The site on this Tudor domain-containing protein poses a problem of mixed chemistry. Its strands and loops set hydrophobic side chains beside acidic and basic ones, so a binder has to cover greasy surface while accommodating the charges around it.

Target sequence: MSLSSTVASKAEGHHHHHHHHHHHHHQHVARSEDGRLFYDNKWYSRGQAICITRKEEYPISAIITAINHDEVWFKRLDGSKSKLYISQLQKGKYIINHS

The starting design is an 80-residue minibinder that meets the site with two helices: MSKKKKKLLAKIRKIRRQSRDFKRNFKREKRKLLRIMAKNPPDSPEYKKAKKELDYFQKNYPYTIRWFERKLEEVEKKLQ

All structures and outcomes here are computed rather than measured, so read every effect on binding as a prediction. Each step mutates the binder and is compared with the running best, initially the starting design.

## Step 1: Asn25, Phe26 and Leu33

The combination p.Asn25His, p.Phe26Leu and p.Leu33Ala is strongly disfavored by the calculation and is dropped. On the binder's first helix, Asn25 originally rests against target Asp78, Phe26 covers target Leu77, and Leu33 grazes target Lys75. The variant cannot be placed reliably on the target. Poorer coverage of Leu77 is a possible cause, but no single mutation can be blamed.

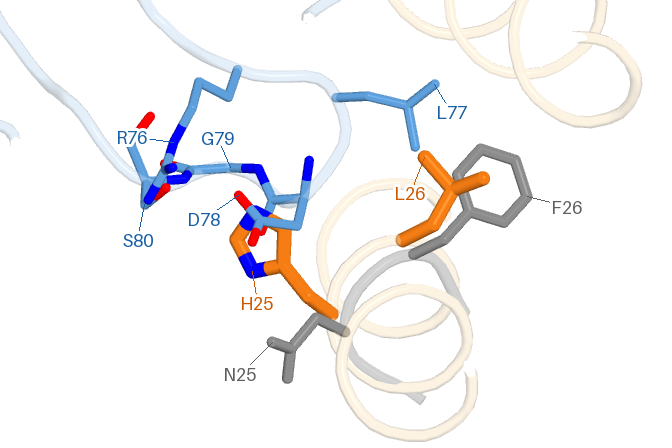
Binder p.Phe26Leu and p.Asn25His are overlaid on the earlier pose near target Leu77 and Asp78, with old side chains gray, new ones orange and target residues blue. Throughout, dashed lines are the polar contacts of just the one model drawn; the description keeps to bonds found in a majority of the models.

## Step 2: Glu29, Lys52 and Tyr61

Together, p.Glu29Asp, p.Lys52Leu and p.Tyr61Met are expected to hurt badly, and the starting design stays. Binder Glu29 had formed a salt bridge with target Lys75, while binder Lys52 and Tyr61 brushed target Gly47 and Leu77, respectively. The shorter aspartate may struggle to reach Lys75, though with three changes and no dependable model of the complex, that is conjecture.

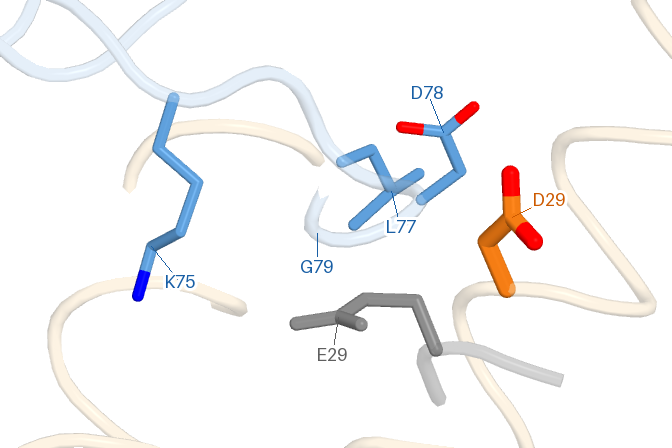
Binder p.Glu29Asp is shown with target Lys75, Leu77, Asp78 and Gly79.

## Step 3: Asn60

The mutation p.Asn60Gly is about level by the score and is not kept. Asn60, on the binder's second helix, lies against target Ser61, which glycine hardly reaches. Contacts gained elsewhere, including one from binder Phe57 to that same serine, may offset the loss.

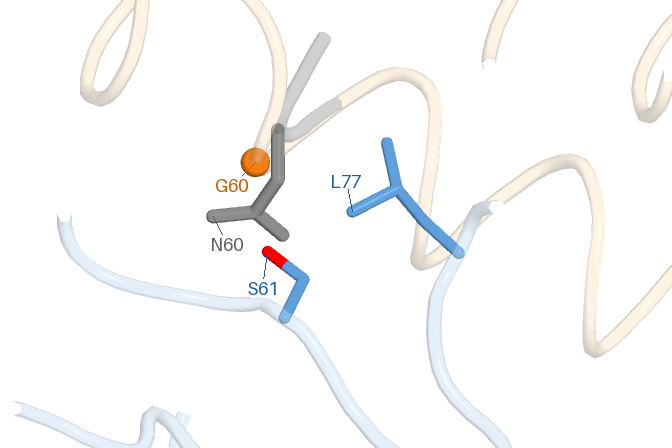
Binder p.Asn60Gly appears with target Ser61 and Leu77.

## Step 4: Asn25, Leu33 and Trp67

The set p.Asn25Val, p.Leu33Trp and p.Trp67Phe is far inferior by the score and is discarded. Binder Trp67 had spread across target loop residues Glu57, Tyr58 and Pro59, while the other two positions sat by target Asp78 and Lys75. No trustworthy pose emerges. A smaller ring at 67 or added bulk at 33 could be responsible, but the effects cannot be separated.

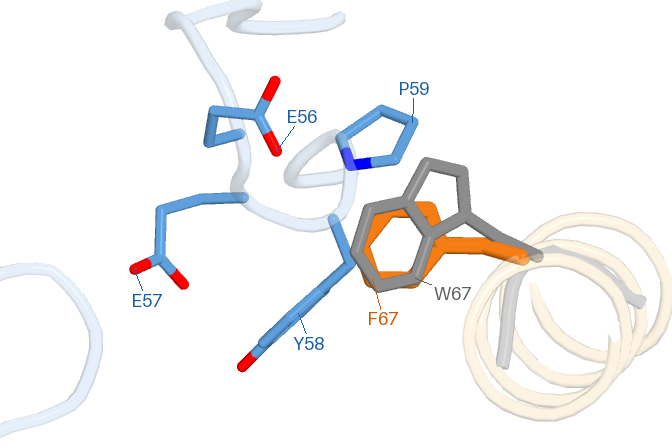
Binder p.Trp67Phe is superimposed on the earlier pose beside target Glu56 through Pro59.

## Step 5: Lys7

With p.Lys7Arg, the calculation shows no real preference, so lysine stays. Neither side chain makes a steady contact with the target, and both carry a positive charge. Binder Phe57 loses its contact with target Ala62 at no evident cost.

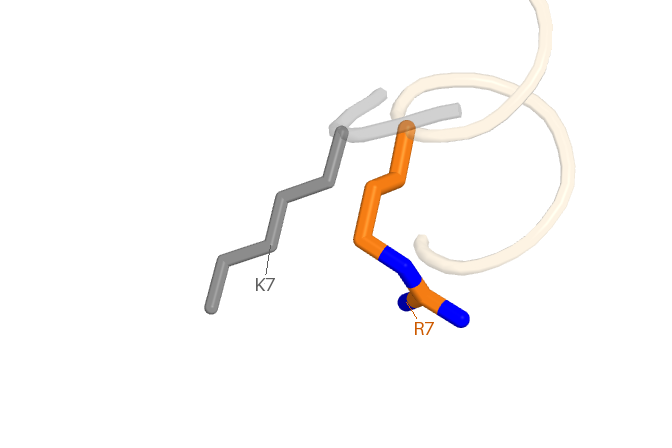
Binder p.Lys7Arg is shown with no target residue near enough to draw.

## Step 6: Asn25

The mutation p.Asn25Ser is expected to make little difference and is not adopted. Serine sits against target Asp78 just as asparagine does, suggesting that this contact does not need the longer amide side chain.

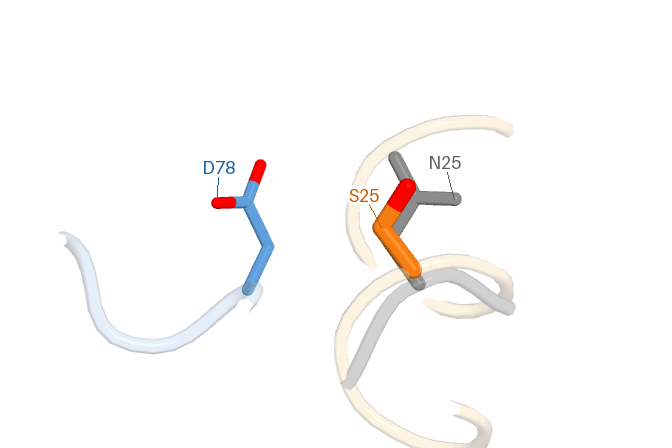
Binder p.Asn25Ser is drawn beside target Asp78.

## Step 7: Tyr56

The mutation p.Tyr56Val is favored by the calculation and gives a new running best. The tyrosine had contacted target Ala49, Ser61, Ala62, Ile63 and Ser99, with hydrogen bonds to Ser99 and the backbone of target Ile50. Valine keeps only the nonpolar partners Ala49 and Ile63.

Its neighbors gain, however. Binder Lys52 now hydrogen-bonds to the backbone of target Gly47, binder Asn60 hydrogen-bonds to target Ser61, and binder Glu53 settles against target Lys75. A compact side chain may let the whole helix seat better, outweighing the tyrosine's own contacts.

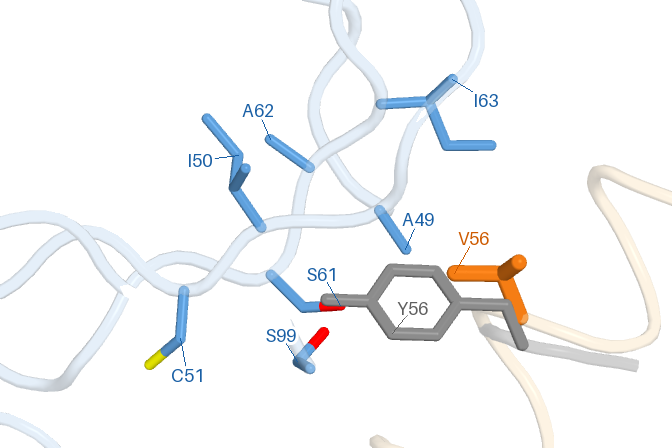
Binder p.Tyr56Val is shown among target residues including Ala49, Ile50, Ser61, Ile63 and Ser99.

## Step 8: Phe57

Introducing p.Phe57Met is expected to hurt severely, and phenylalanine is retained. Its ring lies against target Ala62, Ile63, Arg76 and Leu77, whereas the methionine variant has no convincing placement. Hydrophobicity alone seems insufficient here, perhaps because a flexible chain cannot reproduce a broad, rigid face.

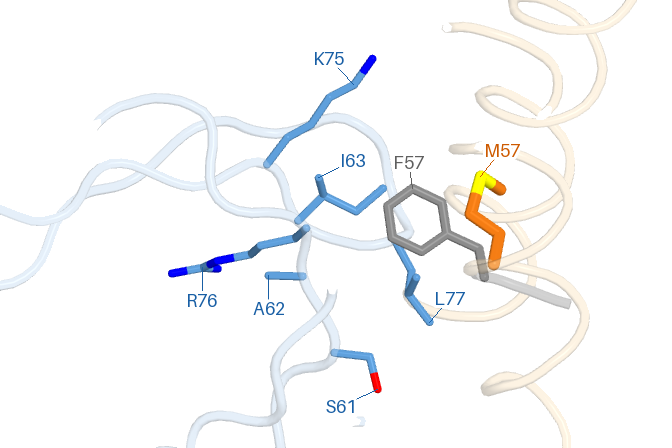
Binder p.Phe57Met appears with target Ser61 through Ile63 and Lys75 through Leu77.

## Step 9: Phe22

The p.Phe22Val variant is far superior by the score and becomes the running best. Phenylalanine had leaned on target Leu77, while valine meets target Tyr58. Leu77 remains covered and gains a firmer contact from binder Tyr61, and binder Phe57 now reaches target Lys75. Removing a large ring plausibly relieves crowding and lets the remaining aromatics fit more closely.

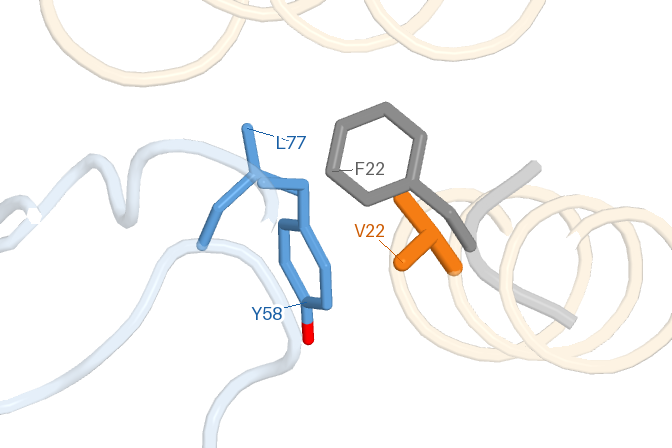
Binder p.Phe22Val is drawn with target Tyr58 and Leu77.

## Step 10: Glu53

The calculation heavily disfavors p.Glu53Arg, which is dropped. Arginine still touches target Ile63, but it replaces the glutamate's salt bridge to target Lys75 with two positive charges close together. Repulsion is the likely cause. Other contacts also disappear, including those of binder Val56 with Ile63 and binder Phe57 with Lys75.

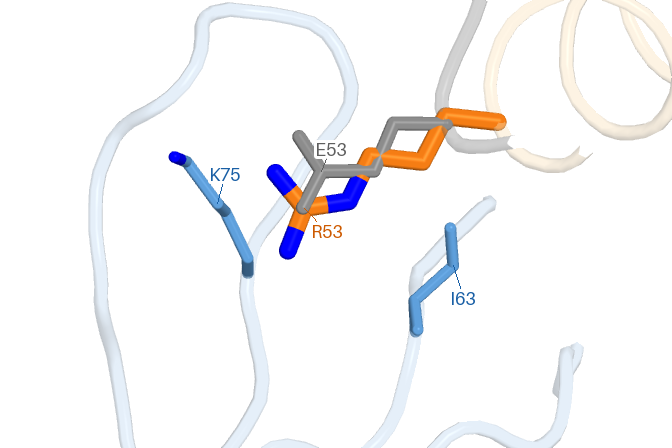
Binder p.Glu53Arg is shown beside target Ile63 and Lys75.

## Step 11: Asn60, Thr64 and Trp67

Combining p.Asn60His, p.Thr64Leu and p.Trp67Ile gives a design that is greatly inferior by the score and is not kept. In the running best, binder Asn60 hydrogen-bonds to target Ser61, binder Thr64 skims target Tyr58, Pro59 and Leu77, and binder Trp67 spans target Glu56 through Pro59. The variant's position is too uncertain for contacts to show which change matters.

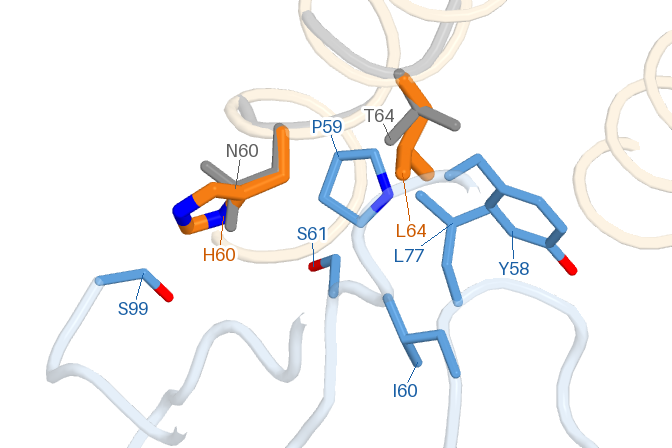
Binder p.Asn60His and p.Thr64Leu are overlaid on the earlier pose near target Tyr58, Pro59, Ser61 and Leu77.

## Step 12: Asn60

On its own, p.Asn60Leu is expected to hurt, so the running best stands. Leucine touches target Ser61 and Ser99 but cannot make asparagine's hydrogen bond to Ser61. Binder Phe57 also loses target Lys75, and binder Trp67 loses target Glu56. Since glycine was tolerated earlier, nonpolar bulk beside the serines may matter more than the missing bond.

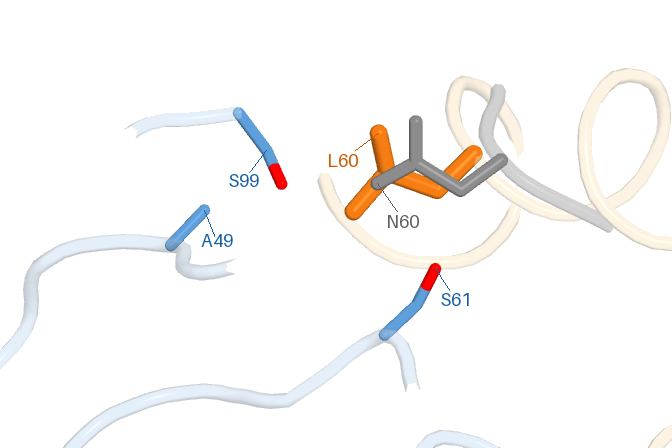
Binder p.Asn60Leu appears with target Ala49, Ser61 and Ser99.

## Step 13: Trp67

Taken alone, p.Trp67Ile is sharply disfavored by the calculation, and tryptophan stays. Without the indole lying across target Glu56 through Pro59, no reliable bound arrangement is found. A short, branched side chain probably cannot cover this loop. This mutation could account for the result of step 11, although that does not clear its two companions.

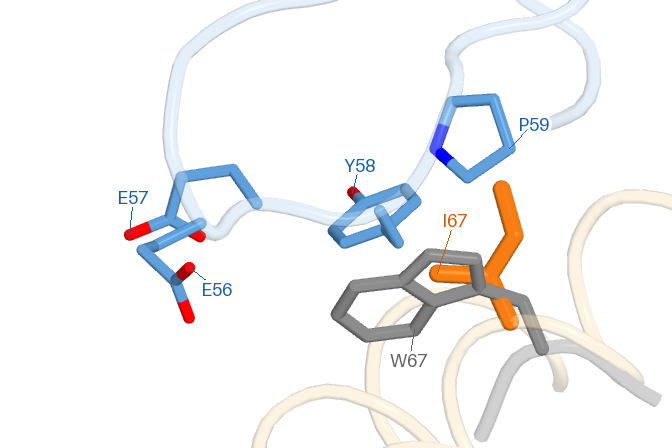
Binder p.Trp67Ile is superimposed on the earlier pose next to target Glu56 through Pro59.

## Step 14: Lys52, Asn60 and Thr64

The trio p.Lys52Tyr, p.Asn60Gly and p.Thr64Val is expected to help, and all three enter the running best. Binder Tyr52 keeps the lysine's hydrogen bond to the backbone of target Gly47, adds one to the backbone of target Ala49, and rests on target Ile63. Binder Val64, a nonpolar counterpart of threonine, presses against target Tyr58 and Pro59, which threonine only skimmed.

Binder Gly60 gives up the hydrogen bond to target Ser61, and binder Gln18 loses one to target Glu57. The gains at 52 and 64 plausibly outweigh these losses, but neither mutation is tested alone, so the credit belongs to the group.

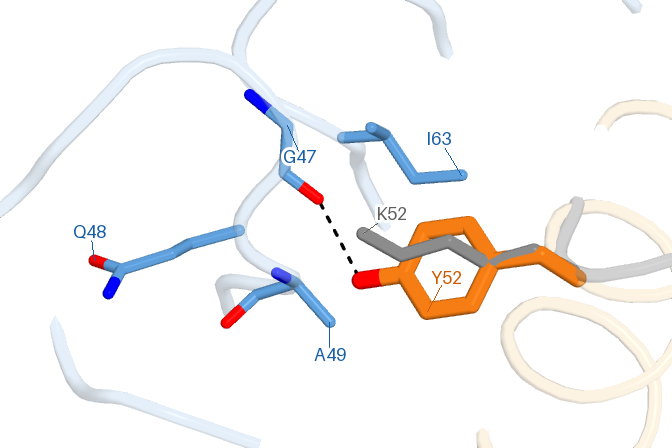
Binder p.Lys52Tyr is shown with target Gly47, Gln48, Ala49 and Ile63.

## Step 15: Lys11, Glu29 and Gly60

The set p.Lys11Arg, p.Glu29Arg and p.Gly60Asn roughly ties by the score and is not carried forward. Binder Arg29 trades a salt bridge with target Lys75 for a like-charge encounter, and binder Lys49 also comes close to that lysine. Binder Val64 loses target Tyr58 and Pro59. In return, binder Arg11 turns a glancing contact with target Glu56 into a salt bridge, and binder Asn60 hydrogen-bonds to target Ser61 and Ser99. Gains and losses may cancel, so the tie does not establish that Arg29 is harmless.

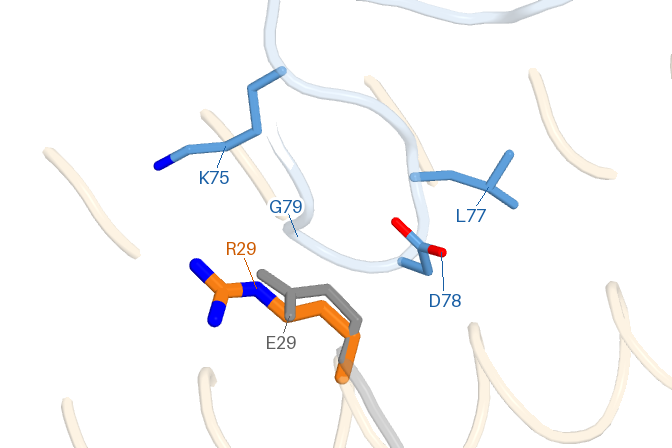
Binder p.Glu29Arg is drawn with target Lys75, Leu77, Asp78 and Gly79.

## Step 16: Phe57

The p.Phe57Ser variant is inferior by the score and is set aside. By now the phenylalanine bridges two target segments, Ser61 through Ile63 and Lys75 through Leu77. Serine reaches only Leu77, and binder Tyr61 loses its hold on that residue. The small polar group presumably leaves this patch underfilled.

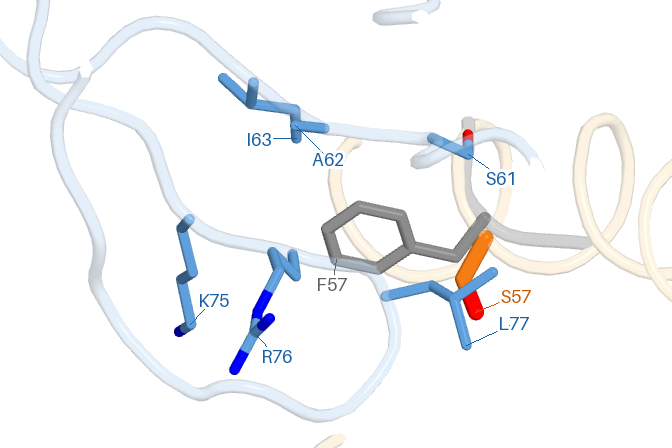
Binder p.Phe57Ser is shown with target Ser61 through Ile63 and Lys75 through Leu77.

## Step 17: Asn25

The calculation is essentially indifferent to p.Asn25Gly, and asparagine remains. Its contact with target Asp78 dwindles, with glycine, to a light touch on Asp78 and Leu77. Binder Tyr63 picks up target Pro59 as binder Val64 loses target Tyr58. Together with the serine result, this suggests that the side chain at 25 contributes little.

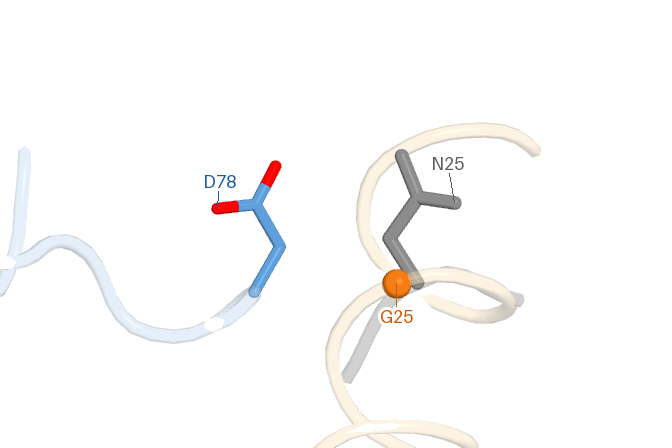
Binder p.Asn25Gly appears beside target Asp78.

## Step 18: Phe57

The mutation p.Phe57Ile is expected to hurt and is not kept. Of the ring's target partners, isoleucine retains only Leu77. Packing is also lost between binder Glu53 and target Lys75, and between binder Tyr61 and Leu77. That a hydrophobic residue fares much like serine points to shape and reach as the missing qualities.

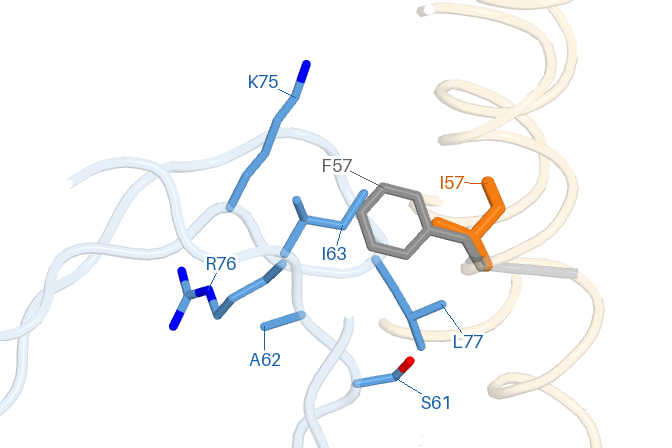
Binder p.Phe57Ile is drawn with target Ser61 through Ile63 and Lys75 through Leu77.

## Step 19: Phe57

The mutation p.Phe57Arg is strongly disfavored by the calculation, leaving the running best unchanged. Arginine touches target Leu77 and hydrogen-bonds to the target backbone at Arg76 and Leu77, but it abandons the ring's other packing and brings positive charge near target Lys75. Binder Glu29 loses its salt bridge to that lysine, binder Glu53 no longer nestles against it, and binder Phe26 comes off Leu77. The new hydrogen bonds apparently cannot repay this disruption.

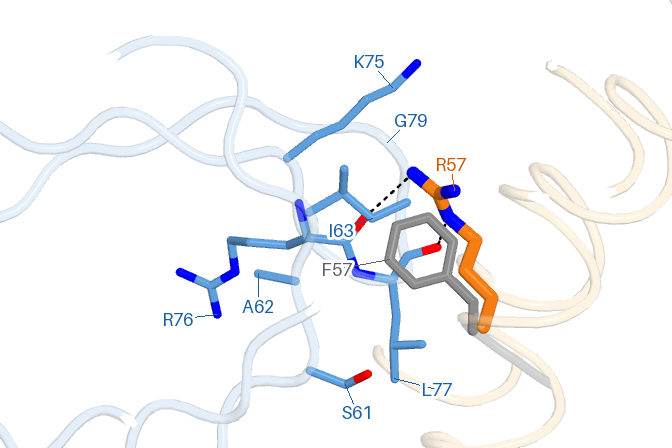
Binder p.Phe57Arg appears among target residues including Ile63, Lys75, Arg76 and Leu77.

## The resulting design and the target's preferences

The overall best is the design from step 14, which is far superior to the start by the score and has a confidently predicted interface. It carries p.Phe22Val, p.Lys52Tyr, p.Tyr56Val, p.Asn60Gly and p.Thr64Val.

Final sequence: MSKKKKKLLAKIRKIRRQSRDVKRNFKREKRKLLRIMAKNPPDSPEYKKAKYELDVFQKGYPYVIRWFERKLEEVEKKLQ

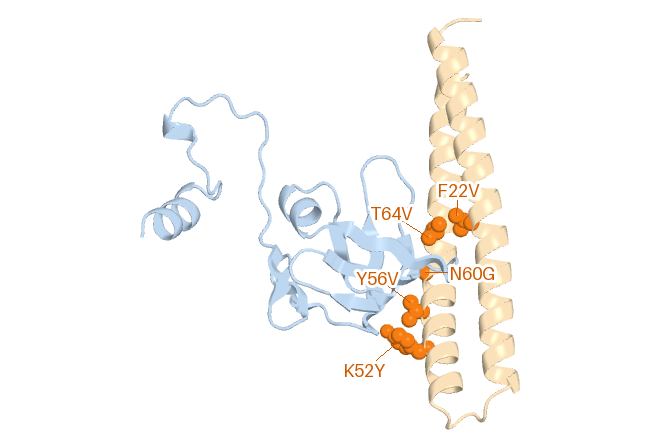
The whole final complex is shown with the target pale blue, the binder pale orange and side chains that differ from the start as orange spheres.

The predictions favor two aromatic anchors on the binder's second helix: Phe57 across target Ile63 and Leu77, and Trp67 along the target loop from Glu56 to Pro59. Binder Phe26, Tyr61 and Phe68 add coverage of target Leu77 and Tyr58, though none is tested alone. Acidic partners appear to suit target Lys75, with clearer evidence for binder Glu53 than for Glu29. Binder Lys71 makes a further, untested salt bridge with target Glu56.

Around the anchors, the predictions favor compact valines over the original aromatics at binder positions 22 and 56, and they favor Tyr52, Gly60 and Val64 as a group. Binder position 25 tolerates small residues. They argue against leucine at 60, against positive charge at 53 or 57 facing target Lys75, and against exchanging either anchor ring for a nonaromatic side chain, even a hydrophobic one.